# An antibody against a Rhizobium TetR/AcrR domain

The surface we are looking at is almost entirely helical: a strip of hydrophobic side chains, with lysines, arginines and acidic residues around its edges. It belongs to the TetR/AcrR family transcriptional regulator C-terminal domain-containing protein of Rhizobium leguminosarum, and our binder, an antibody Fv, covers it with loops from both chains.

Here is the target: MDPLETLVHVAPILLSMLLGDKAISLNRAAAADESGELGATIAAAGRDSVFPLIEKMIGRGLETAALAAPPAGVAAEWFLSLLIGDLQIRRVNRTLPEPSDENIRARAAAAMSAFGKLCGA

And here is the starting antibody: VH: QVQLQESGPGLVKPSETLSLTCTVSGGSGGFVLWSWIRQPPGKGLEWIGYIFPIGLSKYNPSLKSRVTISVDTAKNQFSLNLNSVTAADTAVYYCARSAVEDDDDSLSLLGMDVWGQGTPVTVSS VL: DIVMTQSPLSLPVTPGEPASMSCRSSQSLSDEGAPASLDWYLQKPGQSPQLLIYLASNRFSGVSDRFSGSGSGTNFTLKISRVEAEDVGVYYCMQSFQKPYTFGPGTKVDIK

Co-folded model of the target and the binder:
Amino acid sequence: MDPLETLVHVAPILLSMLLGDKAISLNRAAAADESGELGATIAAAGRDSVFPLIEKMIGRGLETAALAAPPAGVAAEWFLSLLIGDLQIRRVNRTLPEPSDENIRARAAAAMSAFGKLCGA
Amino acid sequence: QVQLQESGPGLVKPSETLSLTCTVSGGSGGFVLWSWIRQPPGKGLEWIGYIFPIGLSKYNPSLKSRVTISVDTAKNQFSLNLNSVTAADTAVYYCARSAVEDDDDSLSLLGMDVWGQGTPVTVSS
Amino acid sequence: DIVMTQSPLSLPVTPGEPASMSCRSSQSLSDEGAPASLDWYLQKPGQSPQLLIYLASNRFSGVSDRFSGSGSGTNFTLKISRVEAEDVGVYYCMQSFQKPYTFGPGTKVDIK
């Protein structure tokens, strides 16, 4: 399967995890922690564990598709920014309830479409 | 090559807690989901839930109030606890993996591509 | 919950002949432009399930090219081009489009 098609399938799973009650509770606790230690721990456990895979999928996908591209790390940051947007902040601030699976898939699809346009697809 | 093996007691009394462990061997890193599925005697398959290795889980709503899935990365294990069991929880319990696999030319998120052998559990007085 | 149905529930086959079975979901398993989140599994007698097809039409590594999956929306088909004795078992479809993930009731394939 094409790495970008794999990303289409992975993106909603990832977003569902990031917007779930446990992940949001951790982010609320980290935001209240003035020492910054909990925030650093959450970043290490979340971003550092997932980002390398996203970067690898994107790097290989851009090569295979012959798309115009920044370095894979920059492209991965673009993708995650499009996928997540302000949704975690809205969840933390209780202005967004936990999204349905349908809403998650719609958001992930929009992010993939916008990402493709950014990379010259 | 990844292999999964379920372990735990085969007989559990009603109202007690069912506890099972899945031991992972030959595994590699990456994006994986560890799942529990069950199959009552002579019946079909029921998804119980999954867990990401960083401890974030999702459960079948029908079981959510009674189920906990957890992971012990130091032991390469993940586990199932199902509280307050009844005869309806009698089944063969399977653990399974879904992963994004890196082969030479592609990355893919597969369905449940590796399954354990299954462990029968009977709930009886 | 997405209800999955399969037909036929029992499928007697003759070795060497083709076989076909269907899976139907109570709602679409894909958004426009995305692959359908539908897998096929085979459970041979006395064994755990094994993956055959993922995302409706992708054959899992090592699965014989006699197996093919097709379909979209709410209707899906698994075909075996030439049945062999080792194909006996129960074939399940499963959706992973929304939680809870749900299986169909199975199509039991037996030698006639």

We number each chain sequentially, without an antibody numbering scheme. Every structure is predicted, and the effect of each mutation is inferred from those predictions, with nothing measured. Each step mutates the baseline, the best design so far, and is compared with it.

## Heavy-chain Leu33Ile and Phe52Val

We begin with Leu33Ile and Phe52Val, which come out behind in the prediction. In the baseline, Leu33 in CDR-H1 grazes target Ile13, while Phe52 in CDR-H2 lies against target Ile13 and Met17. The mutant has no reliable placement, so we can only suspect that valine is too small to replace the ring.

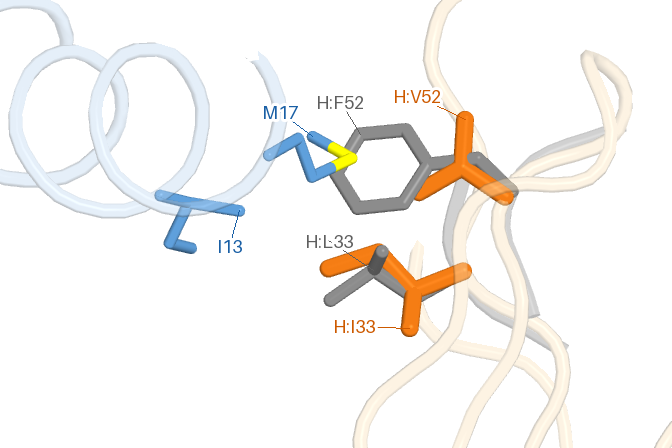
Heavy-chain Phe52Val and Leu33Ile beside target Ile13 and Met17, with old side chains gray, new ones orange and target residues blue. Here and below, any dashes link polar atoms that lie close in one sampled model; some don't hold up in repeat predictions, and the text doesn't count them.

## Heavy-chain Asp102Glu and light-chain Lys99Arg

Asp102Glu with Lys99Arg ranks worse. Asp102 in CDR-H3 starts with salt bridges to target Lys56 and Arg60, and Lys99 in CDR-L3 with one to target Asp101. Both charges survive, so reach or shape may matter, but the modelled complex is too uncertain to tell.

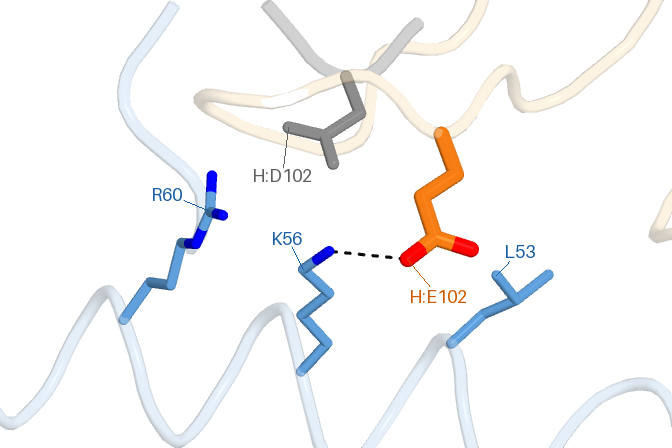
Heavy-chain Asp102Glu with target Leu53, Lys56 and Arg60.

## Heavy-chain Asp105Ala and Ser108Gln

Two CDR-H3 mutations, Asp105Ala and Ser108Gln, are together predicted to be harmful. Asp105 has no stable contact to lose, and Ser108 only brushes target Met1 and Thr6. The mutant's position is unresolved, and the old contacts do not explain why.

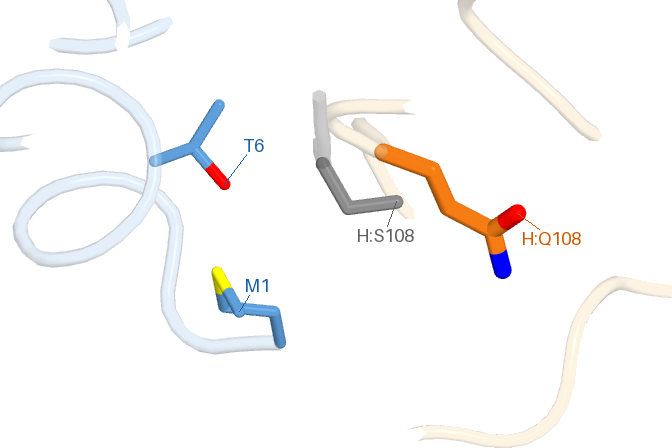
Heavy-chain Ser108Gln near target Met1 and Thr6.

## Heavy-chain Phe52Val and Ser106Glu

With Phe52Val and Ser106Glu, predicted affinity falls. Ser106 in CDR-H3 skims target Met1, Pro3 and Arg60, but without a trustworthy model we cannot say whether glutamate finds that arginine. Losing the Phe52 ring is common to two setbacks, though neither isolates it.

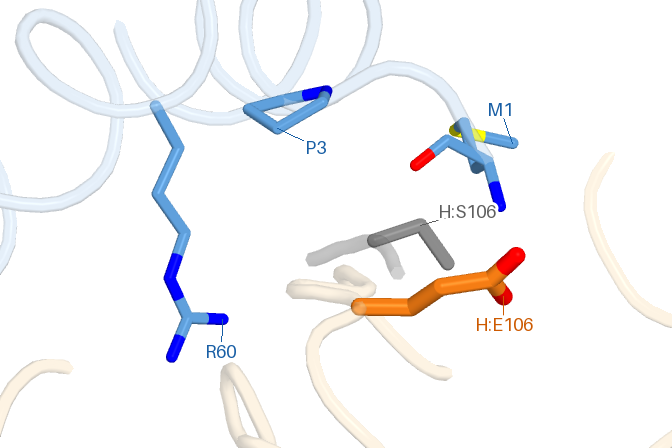
Heavy-chain Ser106Glu near target Met1, Pro3 and Arg60.

## Heavy-chain Ser57Met and Leu109Ile

The modelled interaction gets weaker with Ser57Met and Leu109Ile. Ser57 in CDR-H2 has no regular partner, whereas Leu109 in CDR-H3 rests against target His9 and Val10. Isoleucine branches closer to the backbone and may fit less well, although the mutant's docking is too doubtful to check.

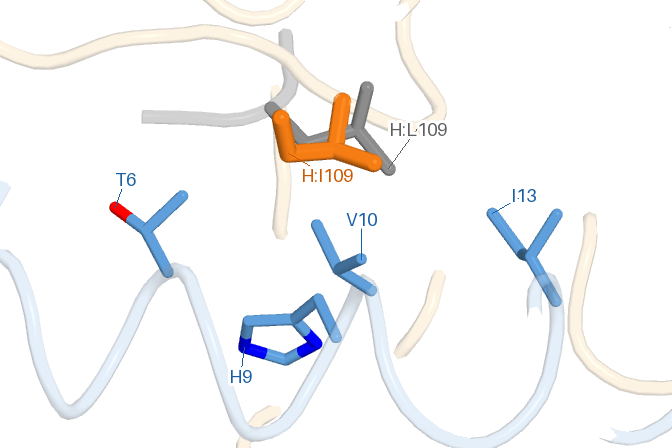
Heavy-chain Leu109Ile among target Thr6, His9, Val10 and Ile13.

## Heavy-chain Pro53Ile and Lys58Gln

Pro53Ile and Lys58Gln, both in CDR-H2, come out far ahead in the prediction and give us a new baseline. Proline made no lasting contact, but isoleucine reaches target Gly46 and Val50. Position 58 trades a salt bridge with target Glu98 for contact with target Met17.

The neighbours adjust too: heavy-chain Tyr50 meets Met17, and Phe52 shifts from Ile13 to Val50 on the target. Broader hydrophobic coverage plausibly outweighs the lost charge pair, though the credit belongs to both mutations together.

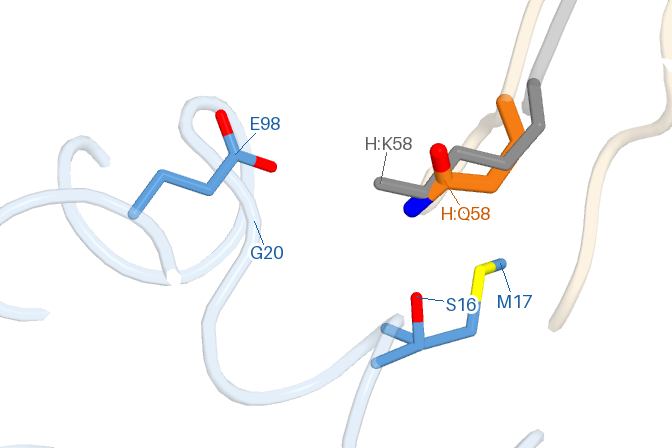
Heavy-chain Lys58Gln with target Ser16, Met17, Gly20 and Glu98.

## Heavy-chain Leu33Met and Phe52Asn

Leu33Met plus Phe52Asn ranks worse. Methionine keeps target Ile13 and adds Met17, but asparagine holds only Met17, letting go of Val50. Heavy-chain Ile53 and Gln58 also lose contacts. As with valine, the result suggests that position 52 needs a large hydrophobic side chain.

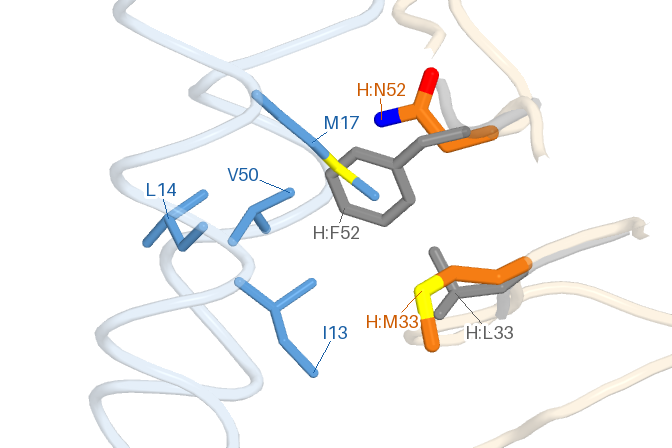
Heavy-chain Phe52Asn and Leu33Met with target Ile13, Leu14, Met17 and Val50.

## Heavy-chain Ile54Tyr and light-chain Lys99Ser

Predicted affinity falls sharply with Ile54Tyr and Lys99Ser. Ile54 in CDR-H2 sits against target Ala45 and Gly46, where tyrosine may be too bulky. Lys99 now hydrogen-bonds to target Ser16 besides pairing with Asp101, and serine lacks its length and charge. No dependable structure emerges to separate these explanations.

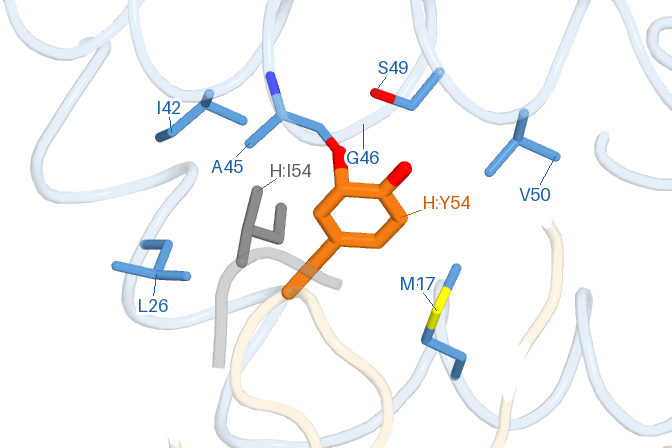
Heavy-chain Ile54Tyr among target residues including Leu26, Ile42, Ala45 and Gly46.

## Heavy-chain Ser108Leu and light-chain Phe97Gly

Ser108Leu and Phe97Gly come out behind in the prediction. Leucine makes firmer contact with target Met1 than serine did. In CDR-L3, however, Phe97 lay against target Arg105 and made a backbone hydrogen bond to it, while glycine hardly reaches it. That loss probably exceeds the gain.

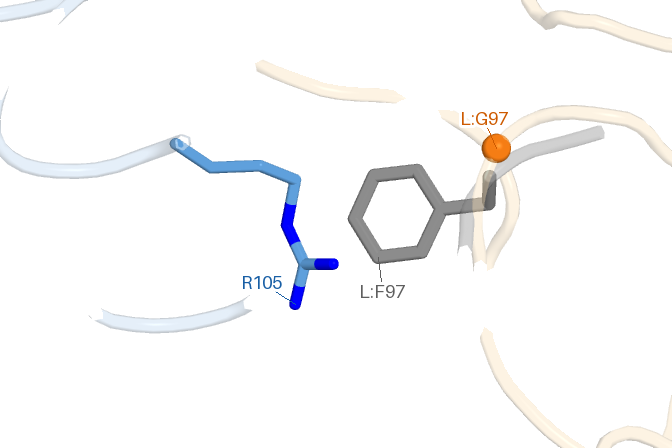
Light-chain Phe97Gly beside target Arg105.

## Heavy-chain Leu33Glu and Gly55Thr

Leu33Glu with Gly55Thr ranks far worse, leaving no credible docked structure. Glutamate puts a charge where leucine met hydrophobic target Ile13. Gly55 has only a glancing contact with target Lys22, but threonine could restrict the bend of CDR-H2. Either might be responsible.

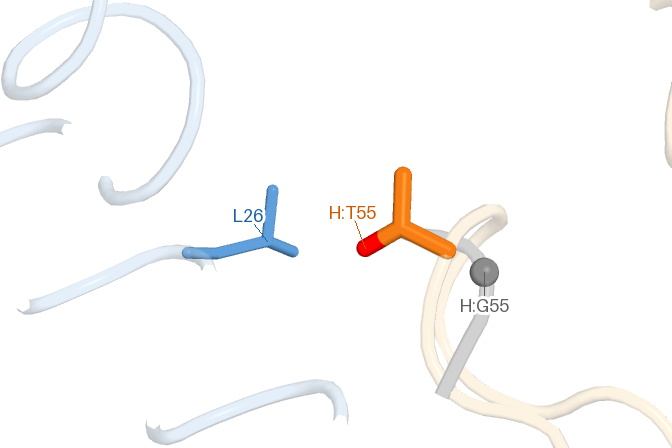
Heavy-chain Gly55Thr near target Leu26.

## Heavy-chain Ile54Val and Leu56Ile

The modelled interaction gets much weaker with Ile54Val and Leu56Ile. Valine keeps target Ala45 but loses Gly46, and isoleucine keeps target Met17 and Ala23 but loses Lys22. Heavy-chain Gln58 also leaves Met17. These are modest chemical changes, so CDR-H2 appears to depend on a close fit.

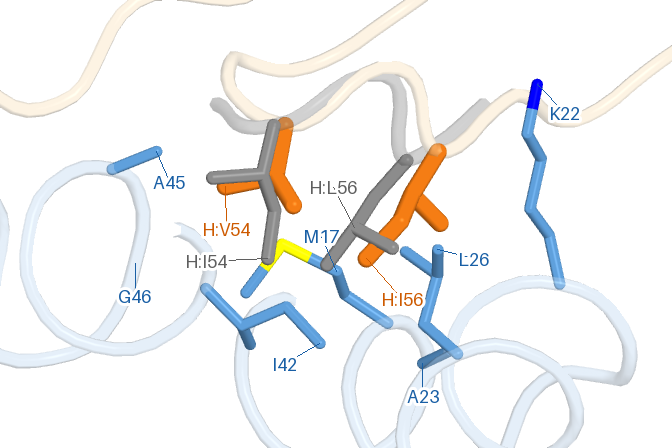
Heavy-chain Leu56Ile and Ile54Val with target residues including Met17, Lys22, Ala23, Ala45 and Gly46.

## Heavy-chain Leu107Ile and light-chain Lys99Arg

Leu107Ile with Lys99Arg is predicted to be harmless, ranking about level, and we keep the baseline. In CDR-H3, isoleucine preserves the backbone hydrogen bond to target Thr6 and the contacts with Lys56 and Met57, and adds Arg60. Arginine retains the salt bridge to target Asp101 but drops the bond to Ser16. Gains and losses seem to cancel.

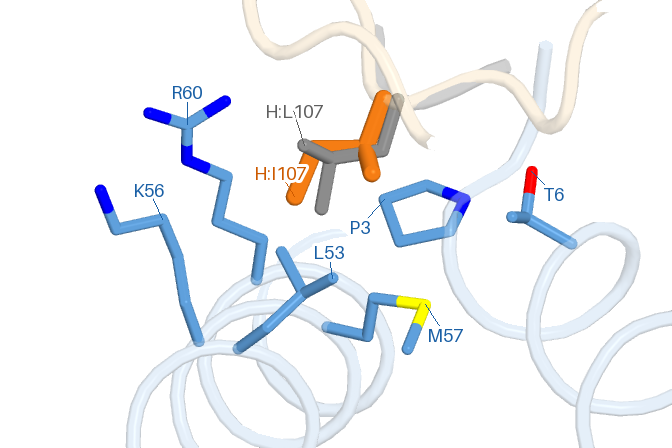
Heavy-chain Leu107Ile with target Pro3, Thr6, Leu53, Lys56, Met57 and Arg60.

## Heavy-chain Asp102Gln and Leu107Val

Asp102Gln and Leu107Val are predicted to be harmful as a pair. Neutral glutamine forfeits the salt bridges to target Lys56 and Arg60. Valine touches target Met1 and Thr6, but loses Lys56, Met57 and the backbone hydrogen bond. It is shorter than leucine or isoleucine, and perhaps cannot span this spot.

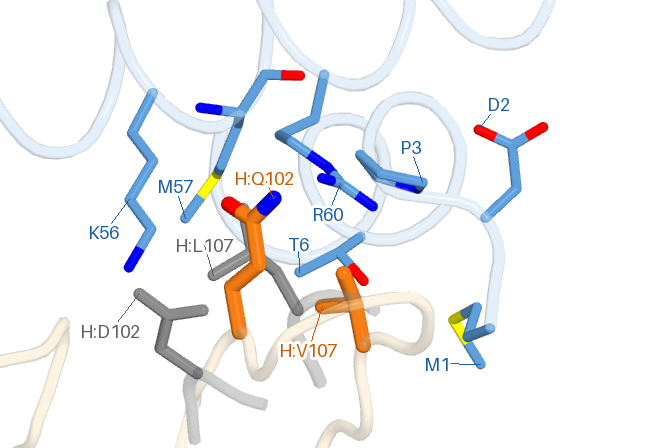
Heavy-chain Leu107Val and Asp102Gln with target residues including Met1, Thr6, Lys56, Met57 and Arg60.

## Light-chain Asp31Tyr and Phe97Tyr

With Asp31Tyr and Phe97Tyr, predicted affinity rises, and this becomes the baseline. In CDR-L1, position 31 gives up its salt bridge to target Arg105. Tyrosine instead lies against Arg105 and Val8, and hydrogen-bonds to the Val8 backbone. Tyr97 keeps what phenylalanine had and adds another hydrogen bond to Arg105. A ring bearing a hydroxyl seems suited to this partly polar edge.

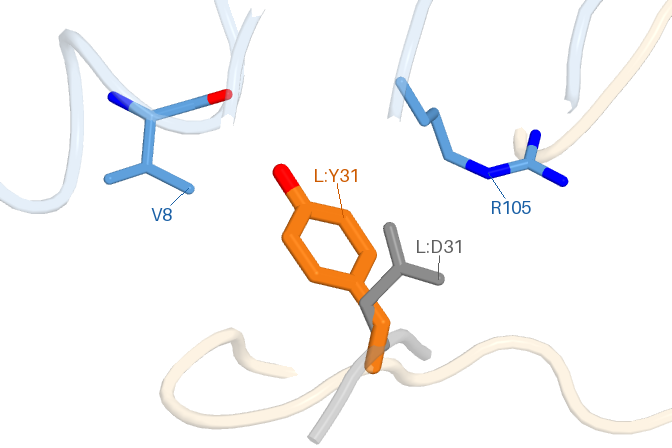
Light-chain Asp31Tyr with target Val8 and Arg105.

## Heavy-chain Ile54Leu and Asp104Glu

Ile54Leu with Asp104Glu ranks better, and we carry both forward. By now Ile54 only skims target Leu26 and Ala45, whereas leucine settles against Ile42 and Ala45. Nearby, heavy-chain Leu56 regains target Lys22 and Ala23. Position 104 in CDR-H3 stays at the fringe of target Arg60 either way, so leucine's fit is the likelier explanation, though it is not tested alone.

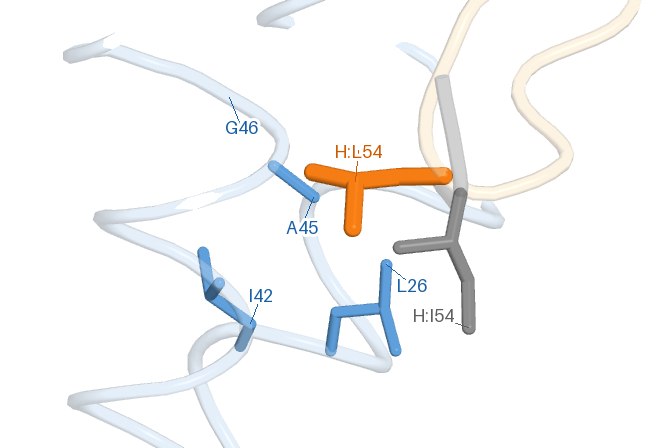
Heavy-chain Ile54Leu with target Leu26, Ile42, Ala45 and Gly46.

## Heavy-chain Ile53Ala and light-chain Lys99Asp

Ile53Ala and Lys99Asp come out far behind in the prediction. Alanine loses target Gly46 and merely grazes Ser49. Aspartate brings a negative charge toward target Asp101, and the salt bridge and hydrogen bonds of lysine vanish. Heavy-chain Gln58 also releases target Ser16 and Met17. Lost packing and charge repulsion may both contribute.

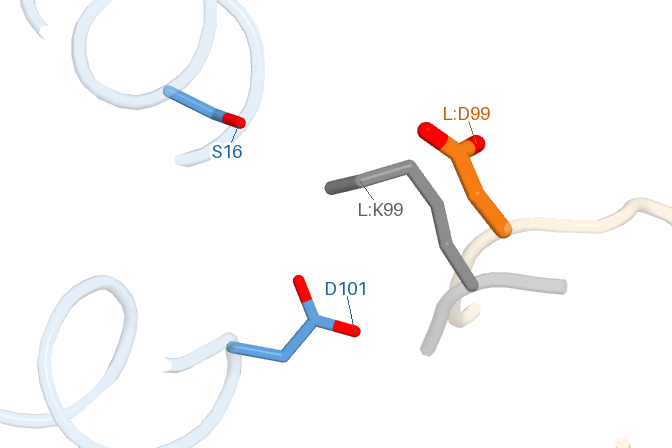
Light-chain Lys99Asp with target Ser16 and Asp101.

## What this target wants

The best design combines heavy-chain Pro53Ile, Ile54Leu, Lys58Gln and Asp104Glu with light-chain Asp31Tyr and Phe97Tyr. It ranks far better than the start, and its interface is predicted with confidence.

Here is its sequence: VH: QVQLQESGPGLVKPSETLSLTCTVSGGSGGFVLWSWIRQPPGKGLEWIGYIFILGLSQYNPSLKSRVTISVDTAKNQFSLNLNSVTAADTAVYYCARSAVEDDEDSLSLLGMDVWGQGTPVTVSS VL: DIVMTQSPLSLPVTPGEPASMSCRSSQSLSYEGAPASLDWYLQKPGQSPQLLIYLASNRFSGVSDRFSGSGSGTNFTLKISRVEAEDVGVYYCMQSYQKPYTFGPGTKVDIK

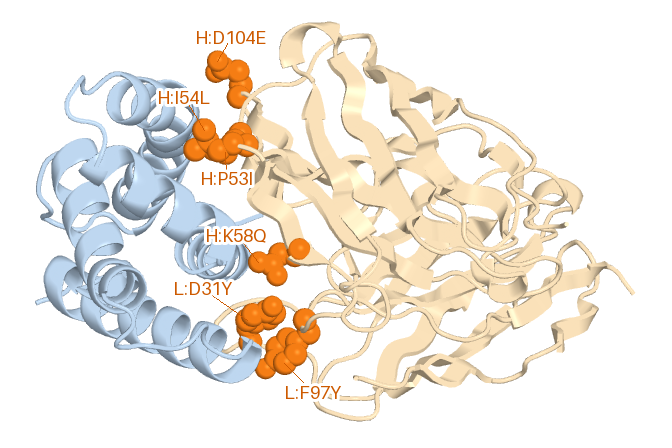
The whole final complex, with the target pale blue, the binder pale orange and side chains that differ from the start as orange spheres.

The predictions favor closely fitted hydrophobic side chains on the heavy chain. Phe31 covers target Val10, Ile13 and Leu53, while Phe52, Ile53, Leu54 and Leu56 spread from target Met17 to Ile42 and Val50. Neutral Gln58 hydrogen-bonds to target Ser16. In CDR-H3, they favor leucine or isoleucine at 107 against target Met57, and aspartate at 102 facing target Lys56.

On the light chain, they favor tyrosine at 31 against target Val8 and His9, tyrosine at 97 against target Arg105, and a long, positive side chain at 99 for target Asp101.

Because the mutations come in pairs, the warnings are inferences. The predictions argue against shrinking heavy-chain 52, 53 or 107, placing valine or tyrosine at heavy-chain 54, removing the ring at light-chain 97, and giving up the charge at heavy-chain 102 or light-chain 99.